Q: The target is a GreA/GreB transcription elongation factor C-terminal domain-containing protein from Paenibacillus.

Target sequence: MNLSIPESGLKSRLVRQLVVLGEEKKKFLDNYFPVYGKKRNEMNSYLSNYTRAVEKLLESAEHNEELLNNVVLIGSQITISYISEQSEQSESFTIDFPNKANAEYNRISFLSPVGYPLLLTEPGDVVTVETPAGVVRIRVESIRLTPEARGAWIA

Starting binder sequence: MEELTFADLMRVYAAYPSPKERGESARKLLERVGILSPEEAKEMSDEEINELFEKILAEFIRRLQQ

This is the structural model for those sequences.
Amino acid sequence: MNLSIPESGLKSRLVRQLVVLGEEKKKFLDNYFPVYGKKRNEMNSYLSNYTRAVEKLLESAEHNEELLNNVVLIGSQITISYISEQSEQSESFTIDFPNKANAEYNRISFLSPVGYPLLLTEPGDVVTVETPAGVVRIRVESIRLTPEARGAWIA
Amino acid sequence: MEELTFADLMRVYAAYPSPKERGESARKLLERVGILSPEEAKEMSDEEINELFEKILAEFIRRLQQ
């Protein structure tokens, strides 16, 4: 198999992301889930499932990069609606690694209560977020994978 | 002074995994919108800030569901 990494573009972003996840997964788990047990095992499985989904997506998108915008990925900018009886409110977030999270720039960690259930969802999907303050329902409206900024994921 | 919105609260809530990481952003938000004075924002603990933030978020969620 002849693996070719494009100089730029969305597919190369995801290929690099897979490499980083493979190389940095243990460090990430050691930093964020240092206690060996159920939560660490669940996160390990979550990342493995994500990795398999990205690999499958890259195969499906071989000749059509638009398919990379059909599912929420780490690096996707998403537009969502908060489902309400009185009004529709929408926002845009970028989902990213925990070290890139910044509320000021609408960047959310995939570990957050909102980011975690949103990974691998598709436009039209509704997720329910249980907060200490009550239940919030979110509909995914649109997805766009953004070009990667320089810098590696560091735990 | 800006009025607090549900979107403001959710930007802070959605960004971070837990109250431990969100405290500074919540503190800045509540000061910016005038709920906390500069002195209160400086002197309140992260635990106090998060408790207040969650009470306010709960009220906004309640309003959305009515």
């Amino acid at each position: 198999m002849n693996l070719s990494i494009p100089e730029s573009g969305l597919k190369s972003r995801l290929v690099r992301q897979l490499v980083v996840l493979g190389e940095e997964k243990k460090k990430f788990l050691d930093n964020y889930f240092p206690v060996y047990g159920k939560k660490r095992n669940e996160m390990n499985s979550y990342l493995s499932n994500y990795t398999r989904a990205v690999e499958k997506l890259l195969e499906s998108a071989e000749h059509n990069e638009e398919l990379l915008n059909n599912v929420v990925l780490i690096g996707s900018q998403i537009t969502i609606s908060y489902i309400s009886e009185q009004s529709e409110q929408s926002e845009s977030f970028t989902i990213d690694f925990p070290n890139k999270a910044n509320a000021e720039y609408n960047r959310i960690s995939f570990l957050s209560p909102v980011g975690y259930p949103l990974l691998l969802t598709e436009p039209g999907d509704v997720v329910t977020v249980e907060t200490p303050a009550g239940v919030v329902r979110i509909r995914v409206e649109s997805i766009r994978l953004t070009p990667e900024a320089r810098g590696a994921w560091i735990a | 002074m800006e009025e607090l919105t549900f979107a403001d609260l959710m930007r802070v809530y959605a960004a971070y995994p837990s109250p431990k990481e969100r405290g500074e952003s919540a503190r800045k938000l509540l000061e910016r919108v005038g709920i906390l004075s500069p002195e209160e924002a400086k002197e309140m603990s992260d635990e106090e800030i998060n408790e207040l933030f969650e009470k306010i978020l709960a009220e906004f969620i309640r309003r959305l569901q009515q």

A: All structures and binding outcomes here come from computation, not measurement.

Q: How would binding shift if the binder took on Glu54 to Lys?

A: It would likely weaken sharply. In the binder's fourth helix, Glu54 rests against target Pro132. Lysine keeps that contact and adds target Ala133, so the contacts don't explain the drop. The starting design remains the baseline.

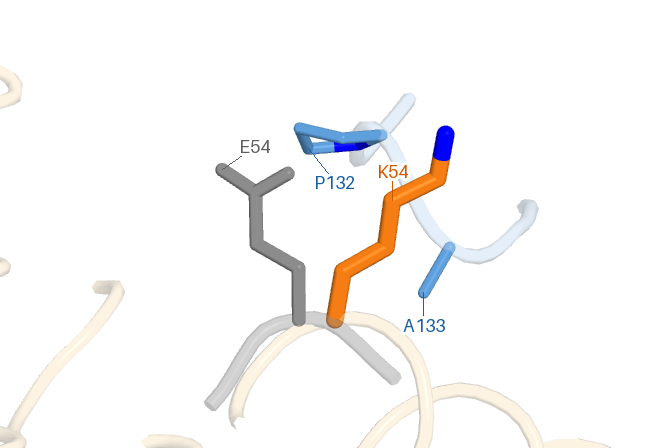
Glu54 to Lys beside target Pro132 and Ala133, with the old side chain gray, the new one orange and target residues blue. Dashes in these pictures mark polar contacts in a single prediction; the discussion ignores those that don't recur across predictions.

Q: What is the expected outcome of Tyr16 to Asn in the binder?

A: Probably much diminished binding. This loop tyrosine lies against target Ala101 and Ala103 and hydrogen bonds to the latter's backbone. With asparagine, no reliable bound arrangement emerges, perhaps because a small polar group cannot replace the ring's surface.

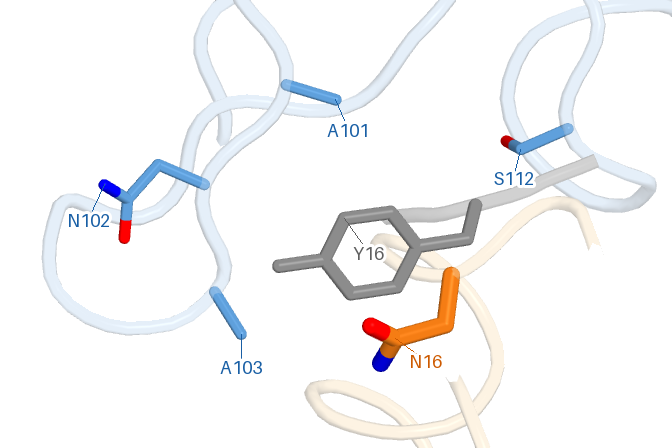
Tyr16 to Asn, with target Ala101, Asn102, Ala103 and Ser112.

Q: Does binding rise after the binder's Ala14 to Val mutation?

A: No, it is predicted to fall steeply. Ala14, in the first helix, nestles against target Phe93 and Val114 while its backbone hydrogen bonds to target Ser112. The valine variant has no dependable placement, suggesting too little room for a branched side chain.

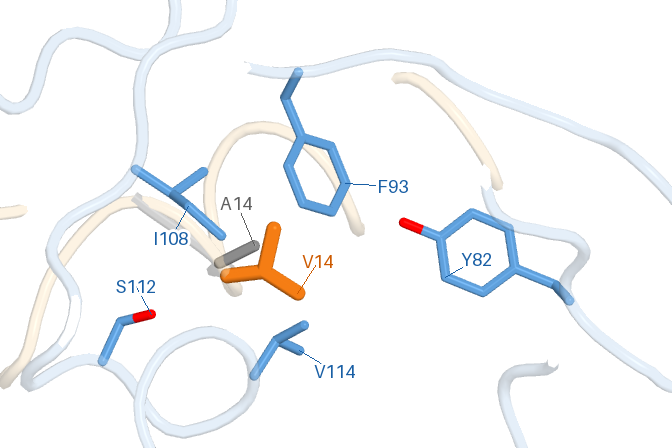
Ala14 to Val among target Tyr82, Phe93, Ile108, Ser112 and Val114.

Q: Would the binder's Arg11 to Trp variant bind better or worse than the baseline?

A: Far worse, by prediction. Arg11, in the first helix, forms a salt bridge with target Glu91 and touches target Asn106. Tryptophan lies against target Ala101, Asn102 and Ala103 instead, and binder Tyr16 loses its hydrogen bond and Ala101 contact. Losing the charge pair and disturbing Tyr16 may both contribute.

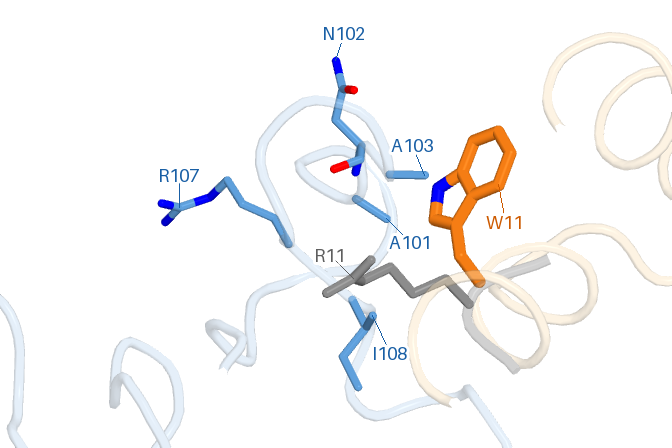
Arg11 to Trp near target Ala101, Asn102, Ala103, Arg107 and Ile108, with the old binder overlaid on the new pose.

Q: How would binding respond to Phe6 to Tyr in the binder?

A: It would probably not shift. Phe6, early in the first helix, touches target Tyr82 and Val136. Tyrosine keeps only Tyr82, while binder Tyr13 gains a hydrogen bond to target Glu130's backbone. Either ring seems acceptable, and the baseline keeps phenylalanine.

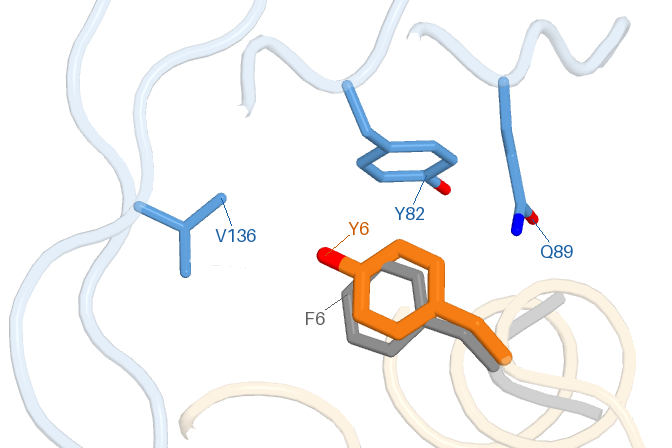
Phe6 to Tyr, with target Tyr82, Gln89 and Val136.

Q: What should we expect from the binder's Ala7 to Gly?

A: Probably unchanged binding. Both residues only graze target Gln89 and Glu91 from the first helix, so the methyl group seems to contribute little. Alanine stays.

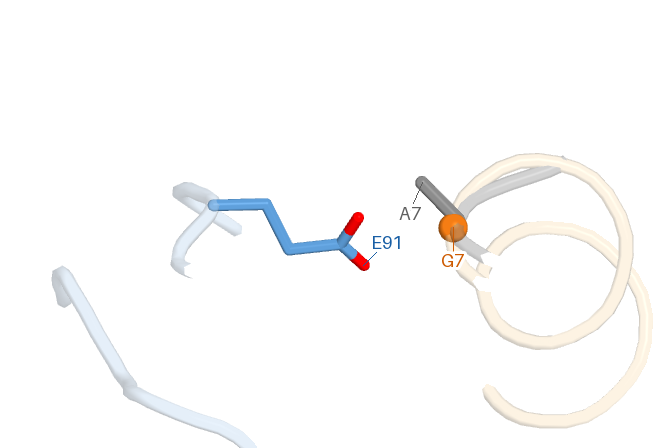
Ala7 to Gly near target Glu91.

Q: Determine whether binding rises after Ala14 to Tyr in the binder.

A: No, predicted binding falls a long way. Alanine's fit against target Phe93 and Val114 gives way to an uncertain placement of the binder. The large ring presumably cannot fit there.

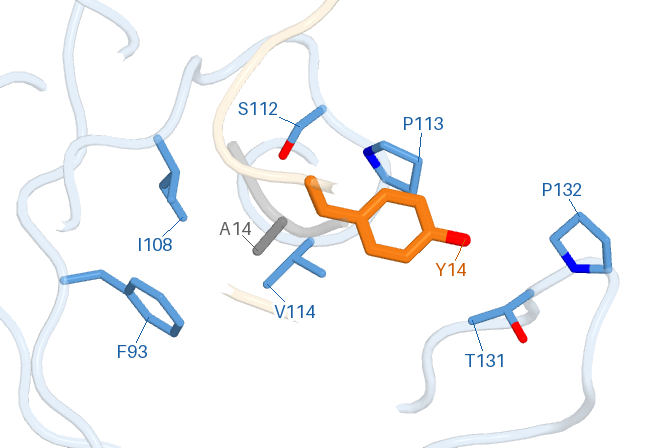
Ala14 to Tyr overlaid on the earlier design's pose, with target Phe93, Ile108, Ser112, Pro113, Val114, Thr131 and Pro132.

Q: Is the binder's Phe6 to Asn variant better or worse than the baseline?

A: Worse; predicted binding drops. Asparagine leaves target Tyr82 and Val136 and merely brushes target Gln89 and Glu91. Binder Arg11 also loses its salt bridge. Since tyrosine is tolerated here, a ring against target Tyr82 may be what matters.

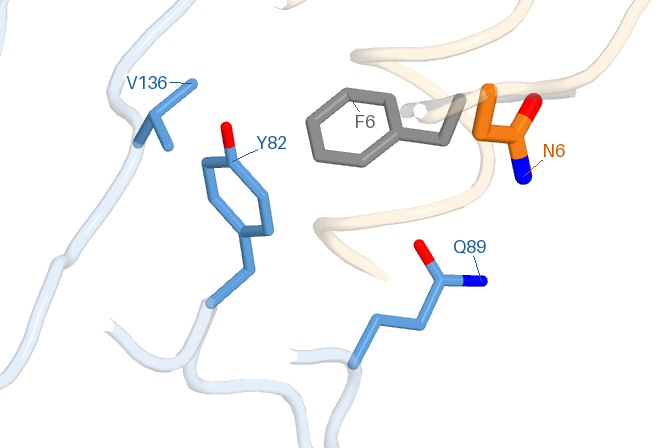
Phe6 to Asn, with target Tyr82, Gln89 and Val136.

Q: How would binding shift with Val12 to Asn in the binder?

A: It would likely weaken greatly. Either residue only skims target Ala103, so direct contacts explain little. Binder Tyr13 loses touch with target Val114, and asparagine, a poor helix former, may unsettle the first helix.

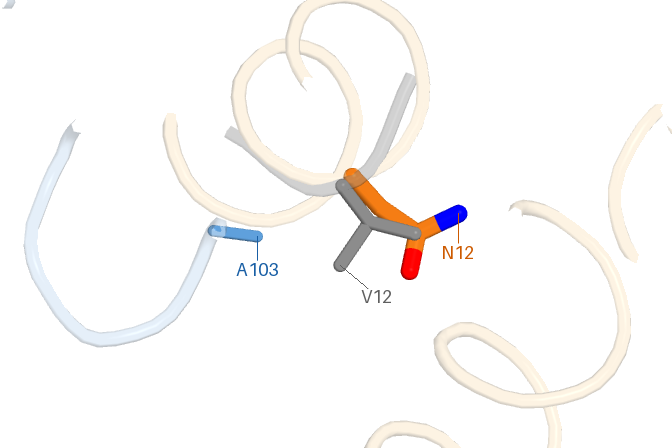
Val12 to Asn beside target Ala103.

Q: What is the expected outcome of the binder's Ala14 to Ile?

A: Probably much weaker binding. Isoleucine keeps alanine's contacts and also reaches target Ile108, but binder Tyr13 loses target Val114 and binder Phe6 loses target Val136. The extra bulk may nudge the helix out of its preferred seat.

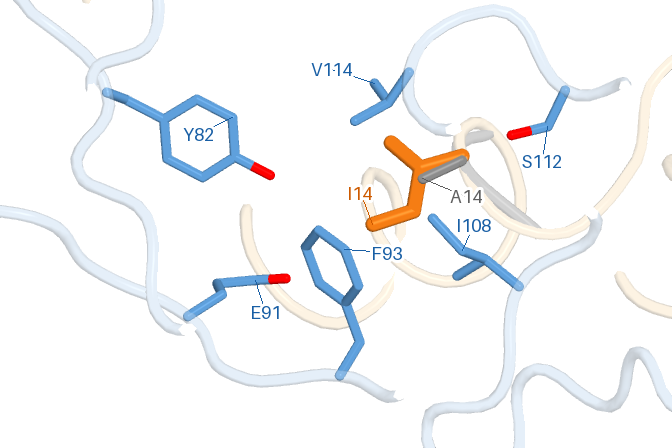
Ala14 to Ile among target Tyr82, Glu91, Phe93, Ile108, Ser112 and Val114.

Q: Does binding rise after Glu54 to Met in the binder?

A: No, it is expected to fall. Methionine touches target Pro132 just as glutamate does, though binder Leu64 loses its backbone hydrogen bond to target Ser84. Reaching the proline is apparently not enough.

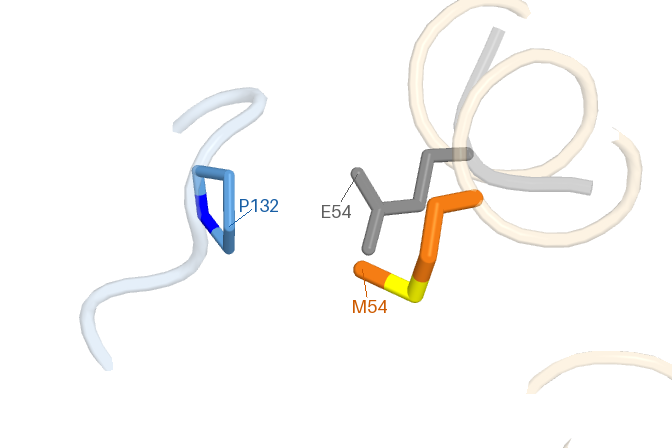
Glu54 to Met against target Pro132.

Q: If I were choosing whether to order the binder's Tyr16 to Phe variant, how would it compare?

A: Better; predicted binding improves, and it becomes the baseline. Phenylalanine stays against target Ala101 but gives up the contact and hydrogen bond with target Ala103. Elsewhere, binder Tyr13 bonds to target Glu130's backbone, and binder Leu57 and Ala58 meet target Pro132. Those shifts also accompany Phe6 to Tyr, so they don't settle why this helps. Considering the asparagine result, the ring seems to matter more than the hydroxyl.

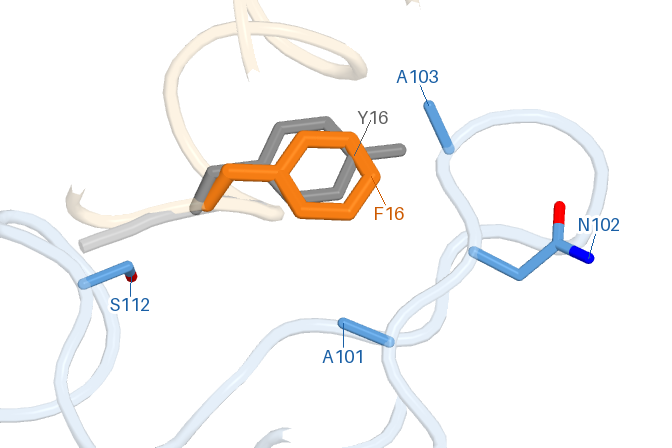
Tyr16 to Phe, with target Ala101, Asn102, Ala103 and Ser112.

Q: How would binding shift if this new baseline took on Ala14 to Leu?

A: It would likely weaken severely. Where alanine sits snugly against target Phe93 and Val114, leucine leaves the binder without a trustworthy pose. Leucine suits helices well, which points to size as the problem.

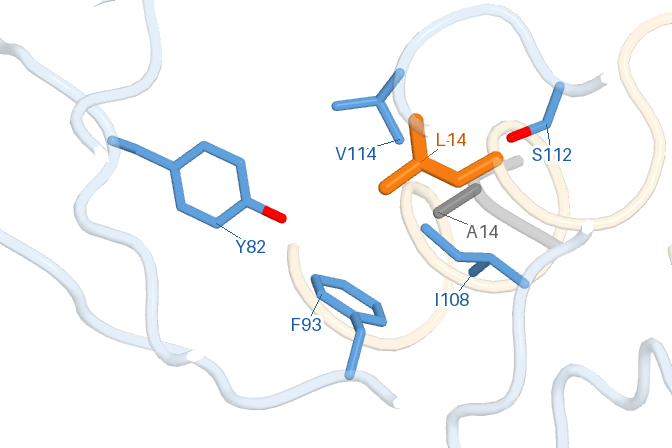
Ala14 to Leu among target Tyr82, Phe93, Ile108, Ser112 and Val114.

Q: What is expected from Gln66 to Arg at the binder's C-terminus?

A: Probably unchanged binding. Both residues hydrogen bond to target Gln86 through their backbone, so the side chain likely matters little. Glutamine stays.

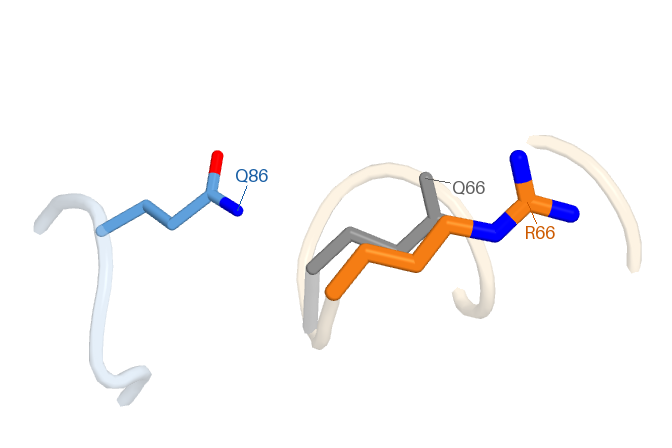
Gln66 to Arg beside target Gln86.

Q: Determine whether binding rises after the binder's Leu57 to Arg.

A: No, it is predicted to fall sharply. Leucine, in the fourth helix, rests on target Pro132, whereas arginine hardly reaches target Thr131 and Ala133. Binder Tyr13 and Glu54 also lose the proline, and Tyr13 loses its hydrogen bond. A new salt bridge from binder Lys28 to target Glu104 does not compensate. A charged group seems ill suited to this nonpolar cluster.

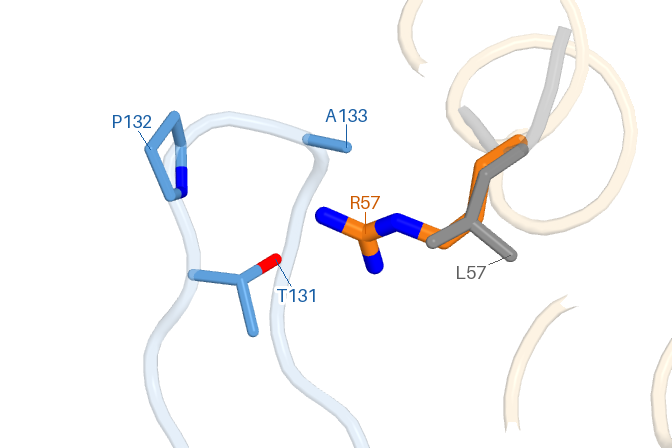
Leu57 to Arg, with target Thr131, Pro132 and Ala133.

Q: Would the binder's Glu54 to Asp variant do better or worse than the baseline?

A: Much worse, according to the prediction. The shorter aspartate makes no lasting target contact, and binder Tyr13 and Leu57 also let go of target Pro132. Aspartate keeps the charge, while lysine and methionine keep the reach, so the position may need both.

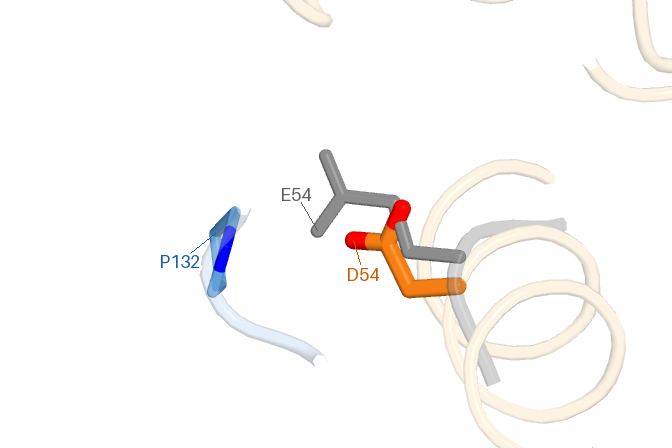
Glu54 to Asp near target Pro132.

Q: How would binding shift with Ala14 to Val, now that the binder carries Phe16?

A: It would likely weaken sharply again. Alanine's contacts with target Phe93, Ser112 and Val114 give way to no credible bound arrangement. The site appears just as cramped in this background.

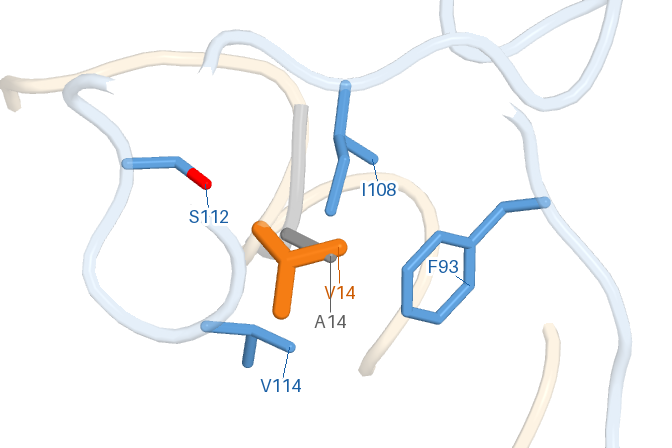
Ala14 to Val among target Phe93, Ile108, Ser112 and Val114.

Q: What is the expected outcome of Leu64 to Phe in the binder?

A: Probably improved binding, making this the baseline. Near the end of the fourth helix, leucine touches target Gln89 and hydrogen bonds through its backbone to target Ser84. Phenylalanine keeps that bond and trades Gln89 for target Tyr82, Ile83, Ser84, Ser87 and Glu88. Its broad ring plausibly covers this strand and loop more fully.

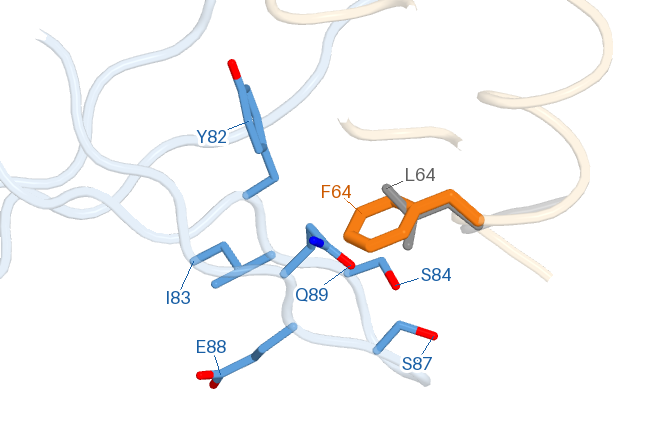
Leu64 to Phe, with target Tyr82, Ile83, Ser84, Ser87, Glu88 and Gln89.

Q: Does binding rise after the binder's Phe64 to Met?

A: No, it is predicted to fall steeply. Of the ring's partners, methionine touches only target Ser84, and the backbone hydrogen bond goes. Binder Tyr13 also loses its bond to target Glu130. Like leucine, methionine is hydrophobic but lacks a flat face, so shape likely counts.

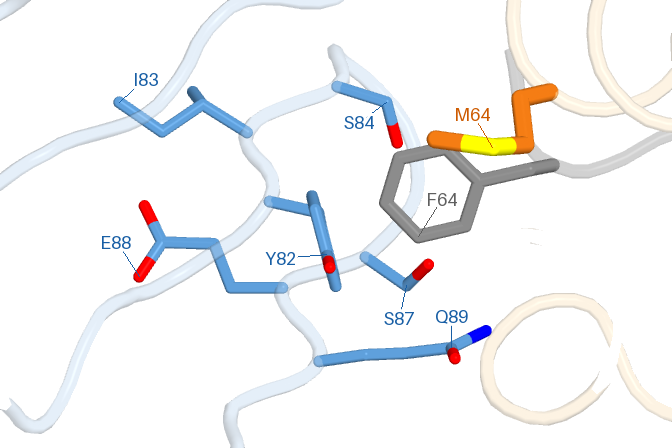
Phe64 to Met, with target Tyr82, Ile83, Ser84, Ser87, Glu88 and Gln89.

Q: Which design comes out best overall?

A: The one carrying Tyr16 to Phe and Leu64 to Phe. It is predicted to bind better than the starting design, with a confidently modelled interface.

Final binder sequence: MEELTFADLMRVYAAFPSPKERGESARKLLERVGILSPEEAKEMSDEEINELFEKILAEFIRRFQQ

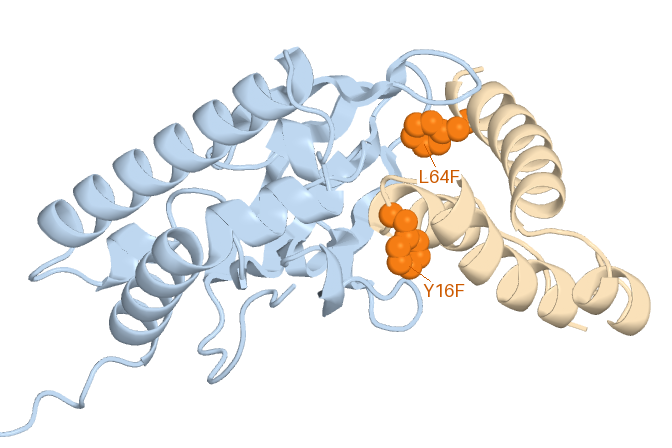
The final complex, with the target pale blue, the binder pale orange and the side chains that differ from the start as orange spheres.

Q: What does this target want from a binder?

A: The predictions favor an interface carried by the binder's first helix, the loop after it and the fourth helix. They favor aromatic rings at three binder positions: phenylalanine or tyrosine at 6 against target Tyr82, phenylalanine at 16 against target Ala101, and phenylalanine at 64 across the target's Tyr82 to Glu88 stretch.

Binder position 14 does best as alanine, close against target Phe93 and Val114, and binder Arg11 as the charge partner of target Glu91. Around target Pro132, the models favor the binder's nonpolar Leu57 and its Glu54, alongside Tyr13, which is never varied. Binder Val12 is worth keeping despite its slight contact, while positions 7 and 66 tolerate the mutations tried.

In the binder, the predictions argue against larger side chains at 14, asparagine at 6, 12 or 16, tryptophan at 11, arginine at 57, methionine at 64, and lysine, methionine or aspartate at 54.